Antibody Fv variants against Clostridium perfringens resolvase

The target is resolvase from Clostridium perfringens: MKNSTNLINKNPERYAAIYARVSSPKENNSINAQIALGNEKALEKNLLVYNSYTDRISGLSTSPEERSGFKKLLLDAKAGCFKTLIIYRLDRLVRNYEDWKQTERLLDSLGIKLLFSDSSQQLPIDSPQSEFLNNITVMLAELEP

The starting Fv, with each chain numbered sequentially: VH: QVQLQESGPGLVKPSETLSLTCTVSGFSVKDFFLHWVRQAPGKGLEWLGVIYTKGTTIYNTPFTSRLTISVDTSKNQFSLKLSSVTAADTAVYYCARSPPPPIDHWGQGTLVTVSS VL: EIVLTQSPDFQSVTPKEKVTITCRASQSIGYVLHWYQQKPDQSPKLLIKHASELLSGIPSRFSGSGSGTDFTLTINSLEAEDAATYYCQQTDSHISTFGQGTKLEIK

All structures and changes in binding described here are computed predictions, unconfirmed by measurement.

Problem 1. Light-chain lysine 49, which grazes target Asn51, goes to serine, and light-chain glutamate 53, near the like-charged target Asp76, to tyrosine. Is this a predicted improvement over the start?

Solution. No, it is a step backward, and the start remains the running best. The variant cannot be placed reliably on the target, so contacts offer no explanation.

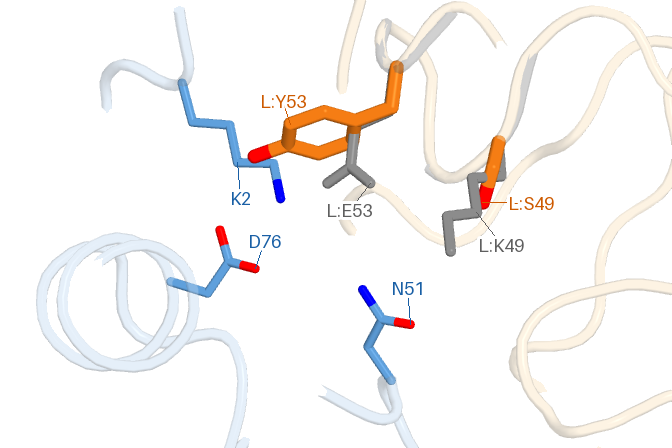
Light-chain lysine 49 to serine and glutamate 53 to tyrosine, overlaid on the earlier pose, with old side chains gray, new ones orange and target Lys2, Asn51 and Asp76 blue. Each close-up shows one of several predicted models, with close polar atoms joined by dashes; only those that persist from model to model count as bonds in the text.

Problem 2. Heavy-chain Tyr52 rests against target Leu43. True or false: changing this tyrosine to phenylalanine, again with light-chain glutamate 53 to tyrosine, would favor predicted binding.

Solution. False; it is predicted to disfavor binding, and its pose is uncertain. Light-chain Tyr53 appears in both losing pairs, which makes it suspect without isolating it.

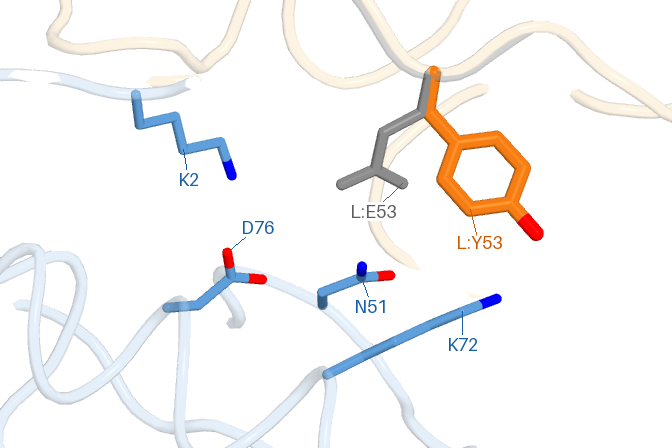
Light-chain glutamate 53 to tyrosine, overlaid on the earlier pose near target Asn51, Lys72 and Asp76.

Problem 3. Light-chain Ser93 just brushes target Leu48. Would you expect serine 93 to tyrosine to loosen the binder's hold?

Solution. Yes, the modelled hold loosens. A large ring may fit poorly here, though there is no dependable pose to show it.

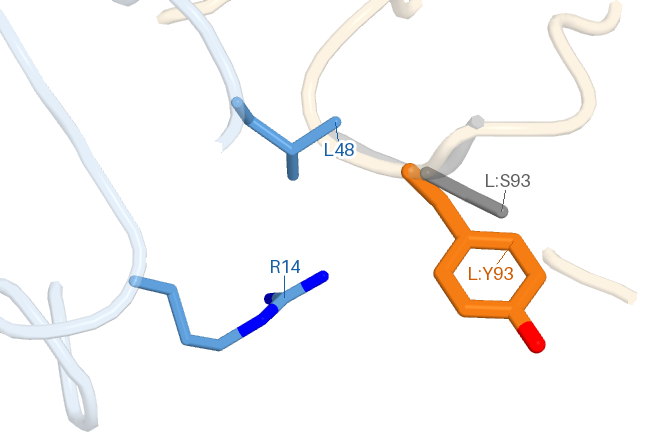
Light-chain serine 93 to tyrosine, overlaid on the earlier pose near target Arg14 and Leu48.

Problem 4. Heavy-chain aspartate 31, which lies against target Asn32, goes to lysine, and light-chain serine 93 to alanine. Is this a predicted improvement over the running best?

Solution. No, it is a setback. The binding geometry is unresolved, and neither substitution can be singled out.

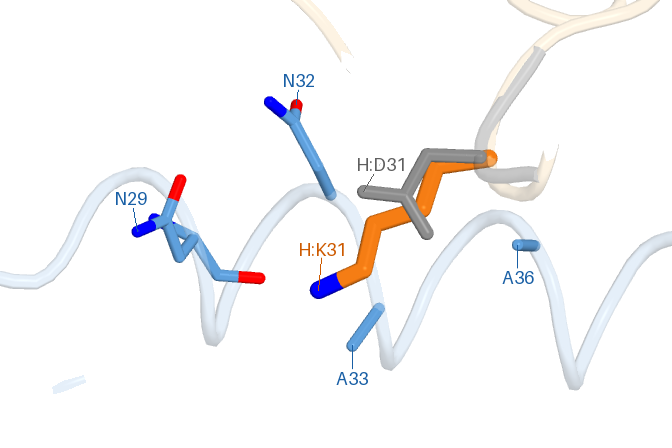
Heavy-chain aspartate 31 to lysine, overlaid on the earlier pose near target Asn29, Asn32 and Ala33.

Problem 5. Light-chain Tyr31 touches target Cys81. Light-chain His50 hydrogen-bonds to the backbone of target Tyr50 and contacts both that residue and Asn51. True or false: tyrosine 31 to histidine with histidine 50 to tyrosine would favor predicted binding.

Solution. False; computed binding weakens. Losing the histidine's hydrogen bond is one possible cause, but the substitutions come together and give no trustworthy pose.

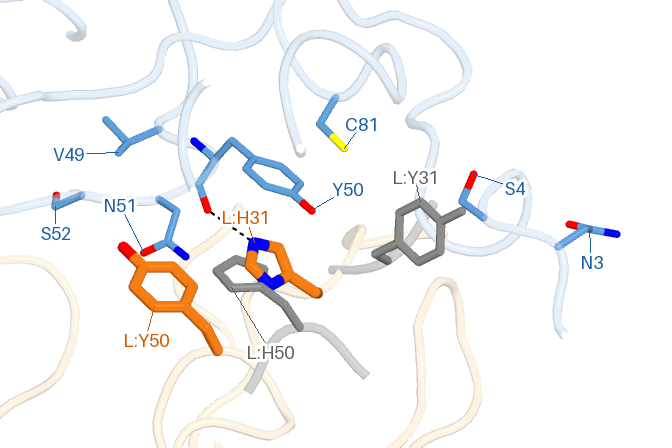
Light-chain tyrosine 31 to histidine and histidine 50 to tyrosine, with target Tyr50, Asn51 and Cys81.

Problem 6. Heavy-chain Pro100, in CDR-H3, sits against target Asn39. Would you expect proline 100 to threonine to loosen the hold?

Solution. No, the predicted hold tightens greatly, making this the running best. Thr100 contacts target Val49, the backbone of heavy-chain Pro99 gains a hydrogen bond to target Asn39, and heavy-chain Pro101 leaves target Tyr50. Proline restricts backbone shape, so replacing the middle of three consecutive prolines probably lets the loop settle into a better fit.

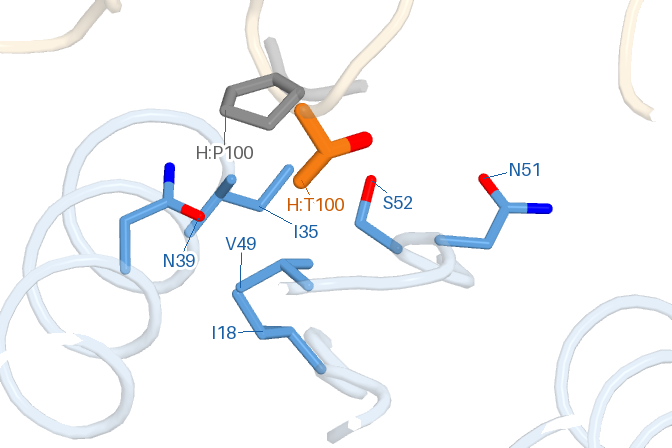
Heavy-chain proline 100 to threonine, with target Ile35, Asn39 and Val49.

Problem 7. Heavy-chain threonine 53, which touches target Ala36 and hydrogen-bonds to Glu40, goes to serine. Light-chain histidine 94, against target Leu48, goes to phenylalanine. Is this a predicted improvement?

Solution. Yes, and both substitutions carry forward. Ser53 gives up Ala36 but keeps the backbone and side-chain bonds to Glu40, while Phe94 spreads across target Asn46, Leu47 and Leu48. A nonpolar ring plausibly suits this leucine-bearing loop, although the round does not separate the two effects.

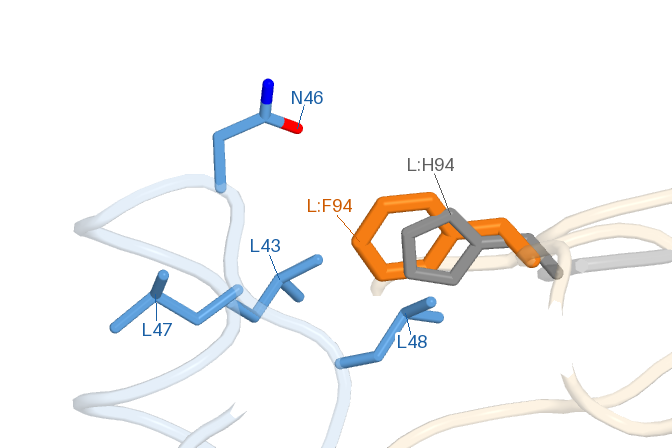
Light-chain histidine 94 to phenylalanine, with target Asn46, Leu47 and Leu48.

Problem 8. Heavy-chain Pro99 bonds through its backbone to target Asn39, and light-chain His50 still engages target Tyr50 and Asn51. True or false: proline 99 to tryptophan with histidine 50 to valine would favor predicted binding.

Solution. False; it is predicted to disfavor binding strongly. Trp99 keeps the backbone bond and reaches target Ile31, Ile35 and Thr54, while heavy-chain Thr100 shifts from target Val49 to Ser52. Val50 touches target Tyr50 but loses the hydrogen bond and the Asn51 contact. The displaced loop, the missing bond or both may outweigh the added contacts.

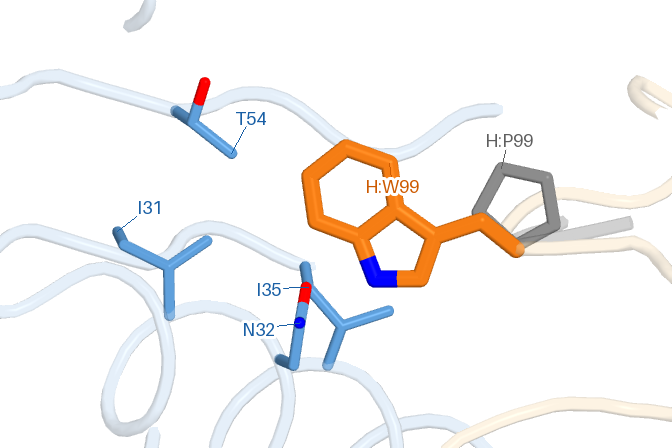
Heavy-chain proline 99 to tryptophan, with target Ile31, Ile35 and Thr54.

Problem 9. Heavy-chain Phe33, in CDR-H1, leans on target Asn39. Would you expect phenylalanine 33 to leucine to loosen the hold?

Solution. No, the modelled hold tightens, and Leu33 joins the running best. It still meets Asn39, while heavy-chain Tyr52 loses a contact with target Glu40. The smaller side chain may fit more comfortably, but the contacts do not explain the gain.

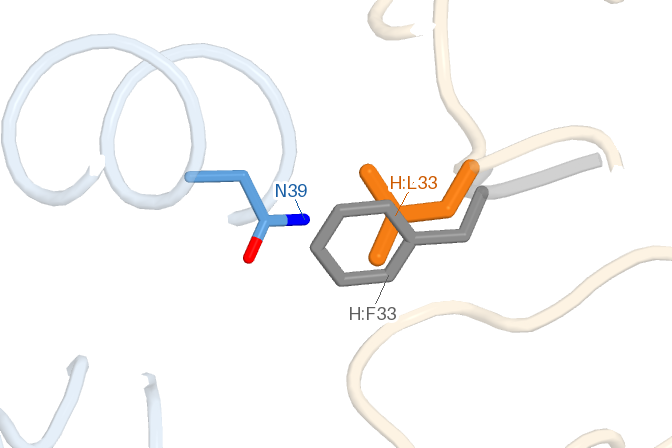
Heavy-chain phenylalanine 33 to leucine, with target Asn39.

Problem 10. Light-chain Asp92, in CDR-L3, makes a salt bridge and a backbone hydrogen bond with target Arg14, and hydrogen-bonds to target Tyr15. Is aspartate 92 to arginine a predicted improvement?

Solution. No, it is a step backward. Arg92 loses all those bonds and merely rests against Tyr15. A long, positive side chain is probably unwelcome beside the positive Arg14.

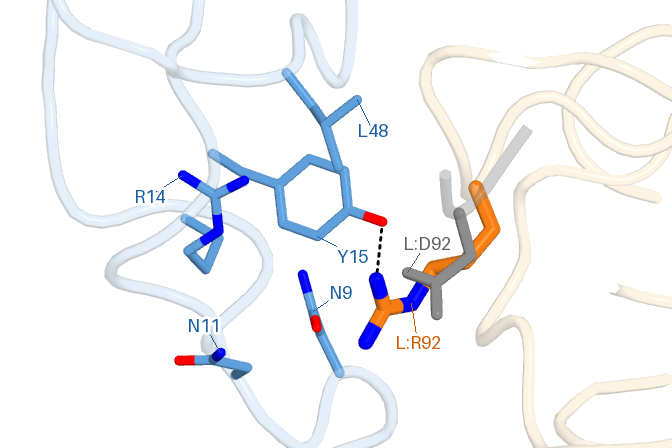
Light-chain aspartate 92 to arginine, with target Arg14 and Tyr15.

Problem 11. Heavy-chain Lys54 lies against target Glu40 and makes a backbone hydrogen bond to it. True or false: lysine 54 to arginine would favor predicted binding.

Solution. False; computed binding is essentially unaffected, so lysine stays. Arginine preserves both the charge and the contacts, which likely makes the two interchangeable.

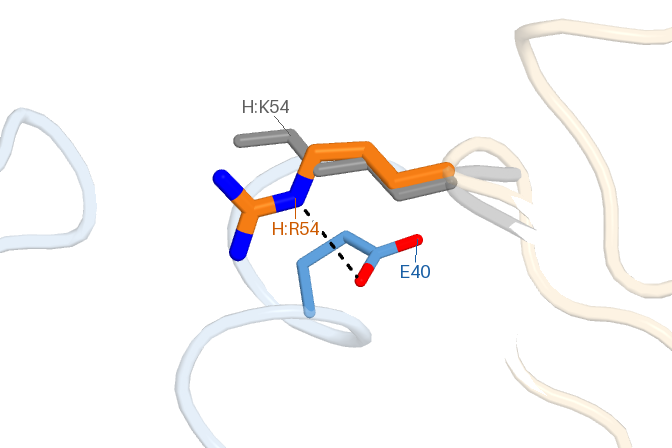
Heavy-chain lysine 54 to arginine, with target Glu40.

Problem 12. Heavy-chain Pro99 has its backbone bond to target Asn39. Would you expect proline 99 to glutamate to loosen the hold?

Solution. No, the predicted hold is about the same, and proline stays. Glu99 keeps that bond, touches target Ile35 and hydrogen-bonds to target Ser52. The cost of stripping water from a charged group may cancel these gains.

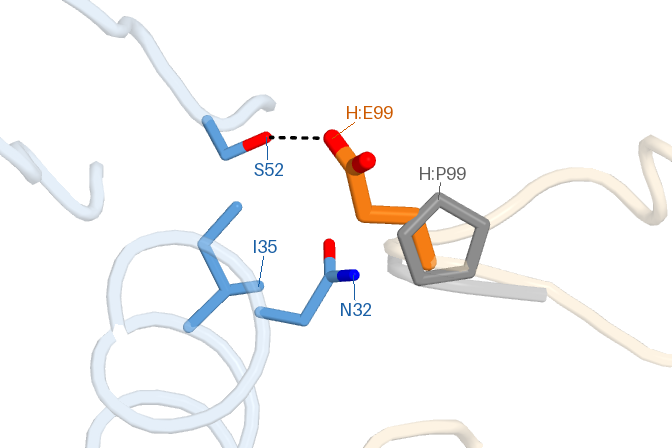
Heavy-chain proline 99 to glutamate, with target Asn32, Ile35 and Ser52.

Problem 13. Heavy-chain Ser53 bonds to target Glu40 through both backbone and side chain. Is serine 53 to asparagine a predicted improvement?

Solution. No, it is on par, and serine remains. Asn53 retains the backbone bond and trades the side-chain bond for packing against Glu40, suggesting that the hydroxyl is replaceable.

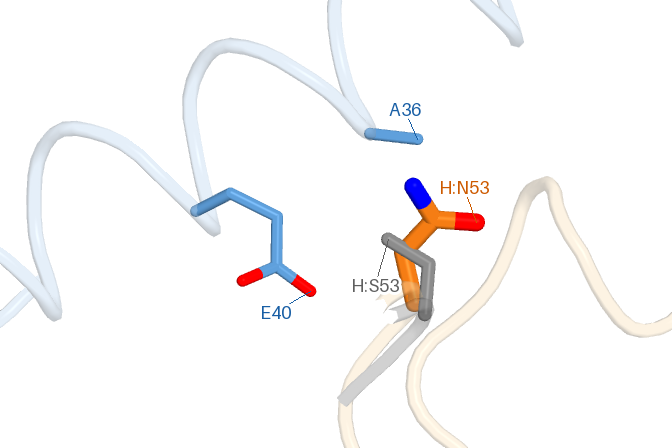
Heavy-chain serine 53 to asparagine, with target Ala36 and Glu40.

Problem 14. Heavy-chain Ile58 skims target Leu43, and light-chain Thr91 scarcely reaches target Tyr15 and Leu48. True or false: isoleucine 58 to tyrosine with threonine 91 to serine would favor predicted binding.

Solution. False; modelled binding hardly moves, and neither is kept. Tyr58 meets Leu43 more fully, Ser91 stays marginal, and light-chain Phe94 loses target Asn46. The gain and loss may offset each other.

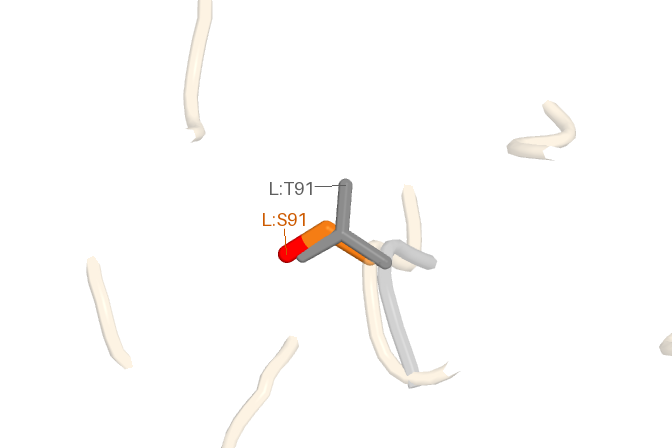
Light-chain threonine 91 to serine, with no target residue near enough to draw.

Problem 15. Light-chain Lys49, in the framework, now hydrogen-bonds to target Asn51. Would you expect lysine 49 to glutamate to loosen the hold?

Solution. No, the computed hold is roughly unchanged, and lysine is retained. Glu49 only grazes Asn51, and light-chain Glu53 comes near the like-charged target Asp76. Apparently neither difference matters much here.

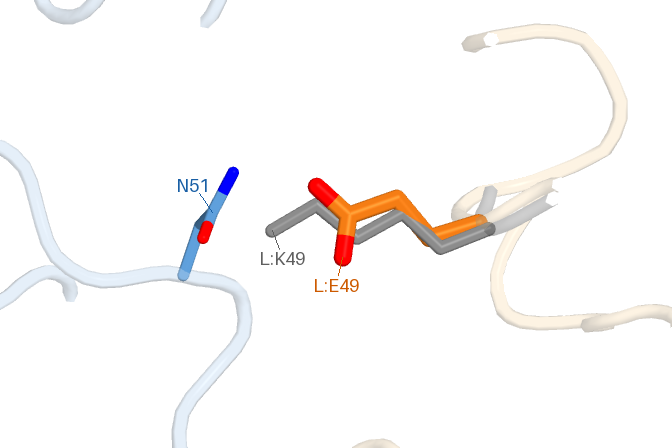
Light-chain lysine 49 to glutamate, with target Asn51.

Problem 16. Light-chain Asp92 still bonds to target Arg14 and Tyr15. Is aspartate 92 to asparagine a predicted improvement?

Solution. No, it is on par, so aspartate stays. Asn92 loses the Arg14 bonds but keeps the one to Tyr15, and light-chain Tyr31 gains a hydrogen bond to target Asn6. The salt bridge thus seems dispensable, and arginine's setback more likely reflects its charge, its bulk or the lost Tyr15 bond.

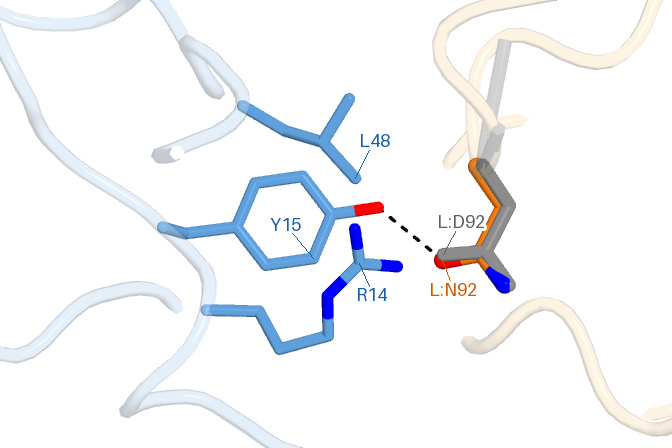
Light-chain aspartate 92 to asparagine, with target Arg14, Tyr15 and Leu48.

The best design overall comes from round 9 and is predicted to bind far better than the start. It combines heavy-chain Leu33, Ser53 and Thr100 with light-chain Phe94: VH: QVQLQESGPGLVKPSETLSLTCTVSGFSVKDFLLHWVRQAPGKGLEWLGVIYSKGTTIYNTPFTSRLTISVDTSKNQFSLKLSSVTAADTAVYYCARSPTPPIDHWGQGTLVTVSS VL: EIVLTQSPDFQSVTPKEKVTITCRASQSIGYVLHWYQQKPDQSPKLLIKHASELLSGIPSRFSGSGSGTDFTLTINSLEAEDAATYYCQQTDSFISTFGQGTKLEIK

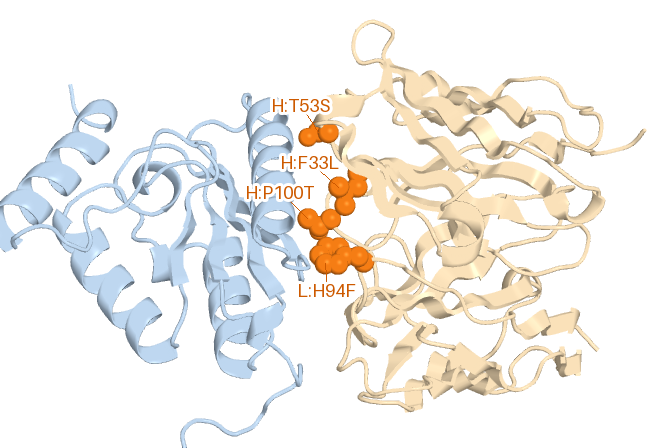
The final complex, with the target pale blue, the binder pale orange and side chains that differ from the start as orange spheres.

On the target's helical face, the predictions favor heavy-chain Asp31 and Phe32 against Asn32, leucine over phenylalanine at heavy-chain 33 against Asn39, and heavy-chain Tyr52 and Thr56 against Leu43. Target Glu40 takes backbone hydrogen bonds from heavy-chain 53 and 54, where a small polar residue and a basic one, respectively, serve well. The largest predicted gain comes from threonine in place of proline at heavy-chain 100, beside target Val49.

In the light chain, the predictions favor His50 bonded to the backbone of target Tyr50, aspartate or asparagine at 92 bonded to target Tyr15, and probably a nonpolar ring at 94 over target Leu47 and Leu48. They disfavor light-chain Arg92 and Tyr93. Light-chain Tyr53, replacements for light-chain His50 and heavy-chain Trp99 also merit caution, though each appears only in paired substitutions. Extra contacts alone do not reliably improve predicted binding.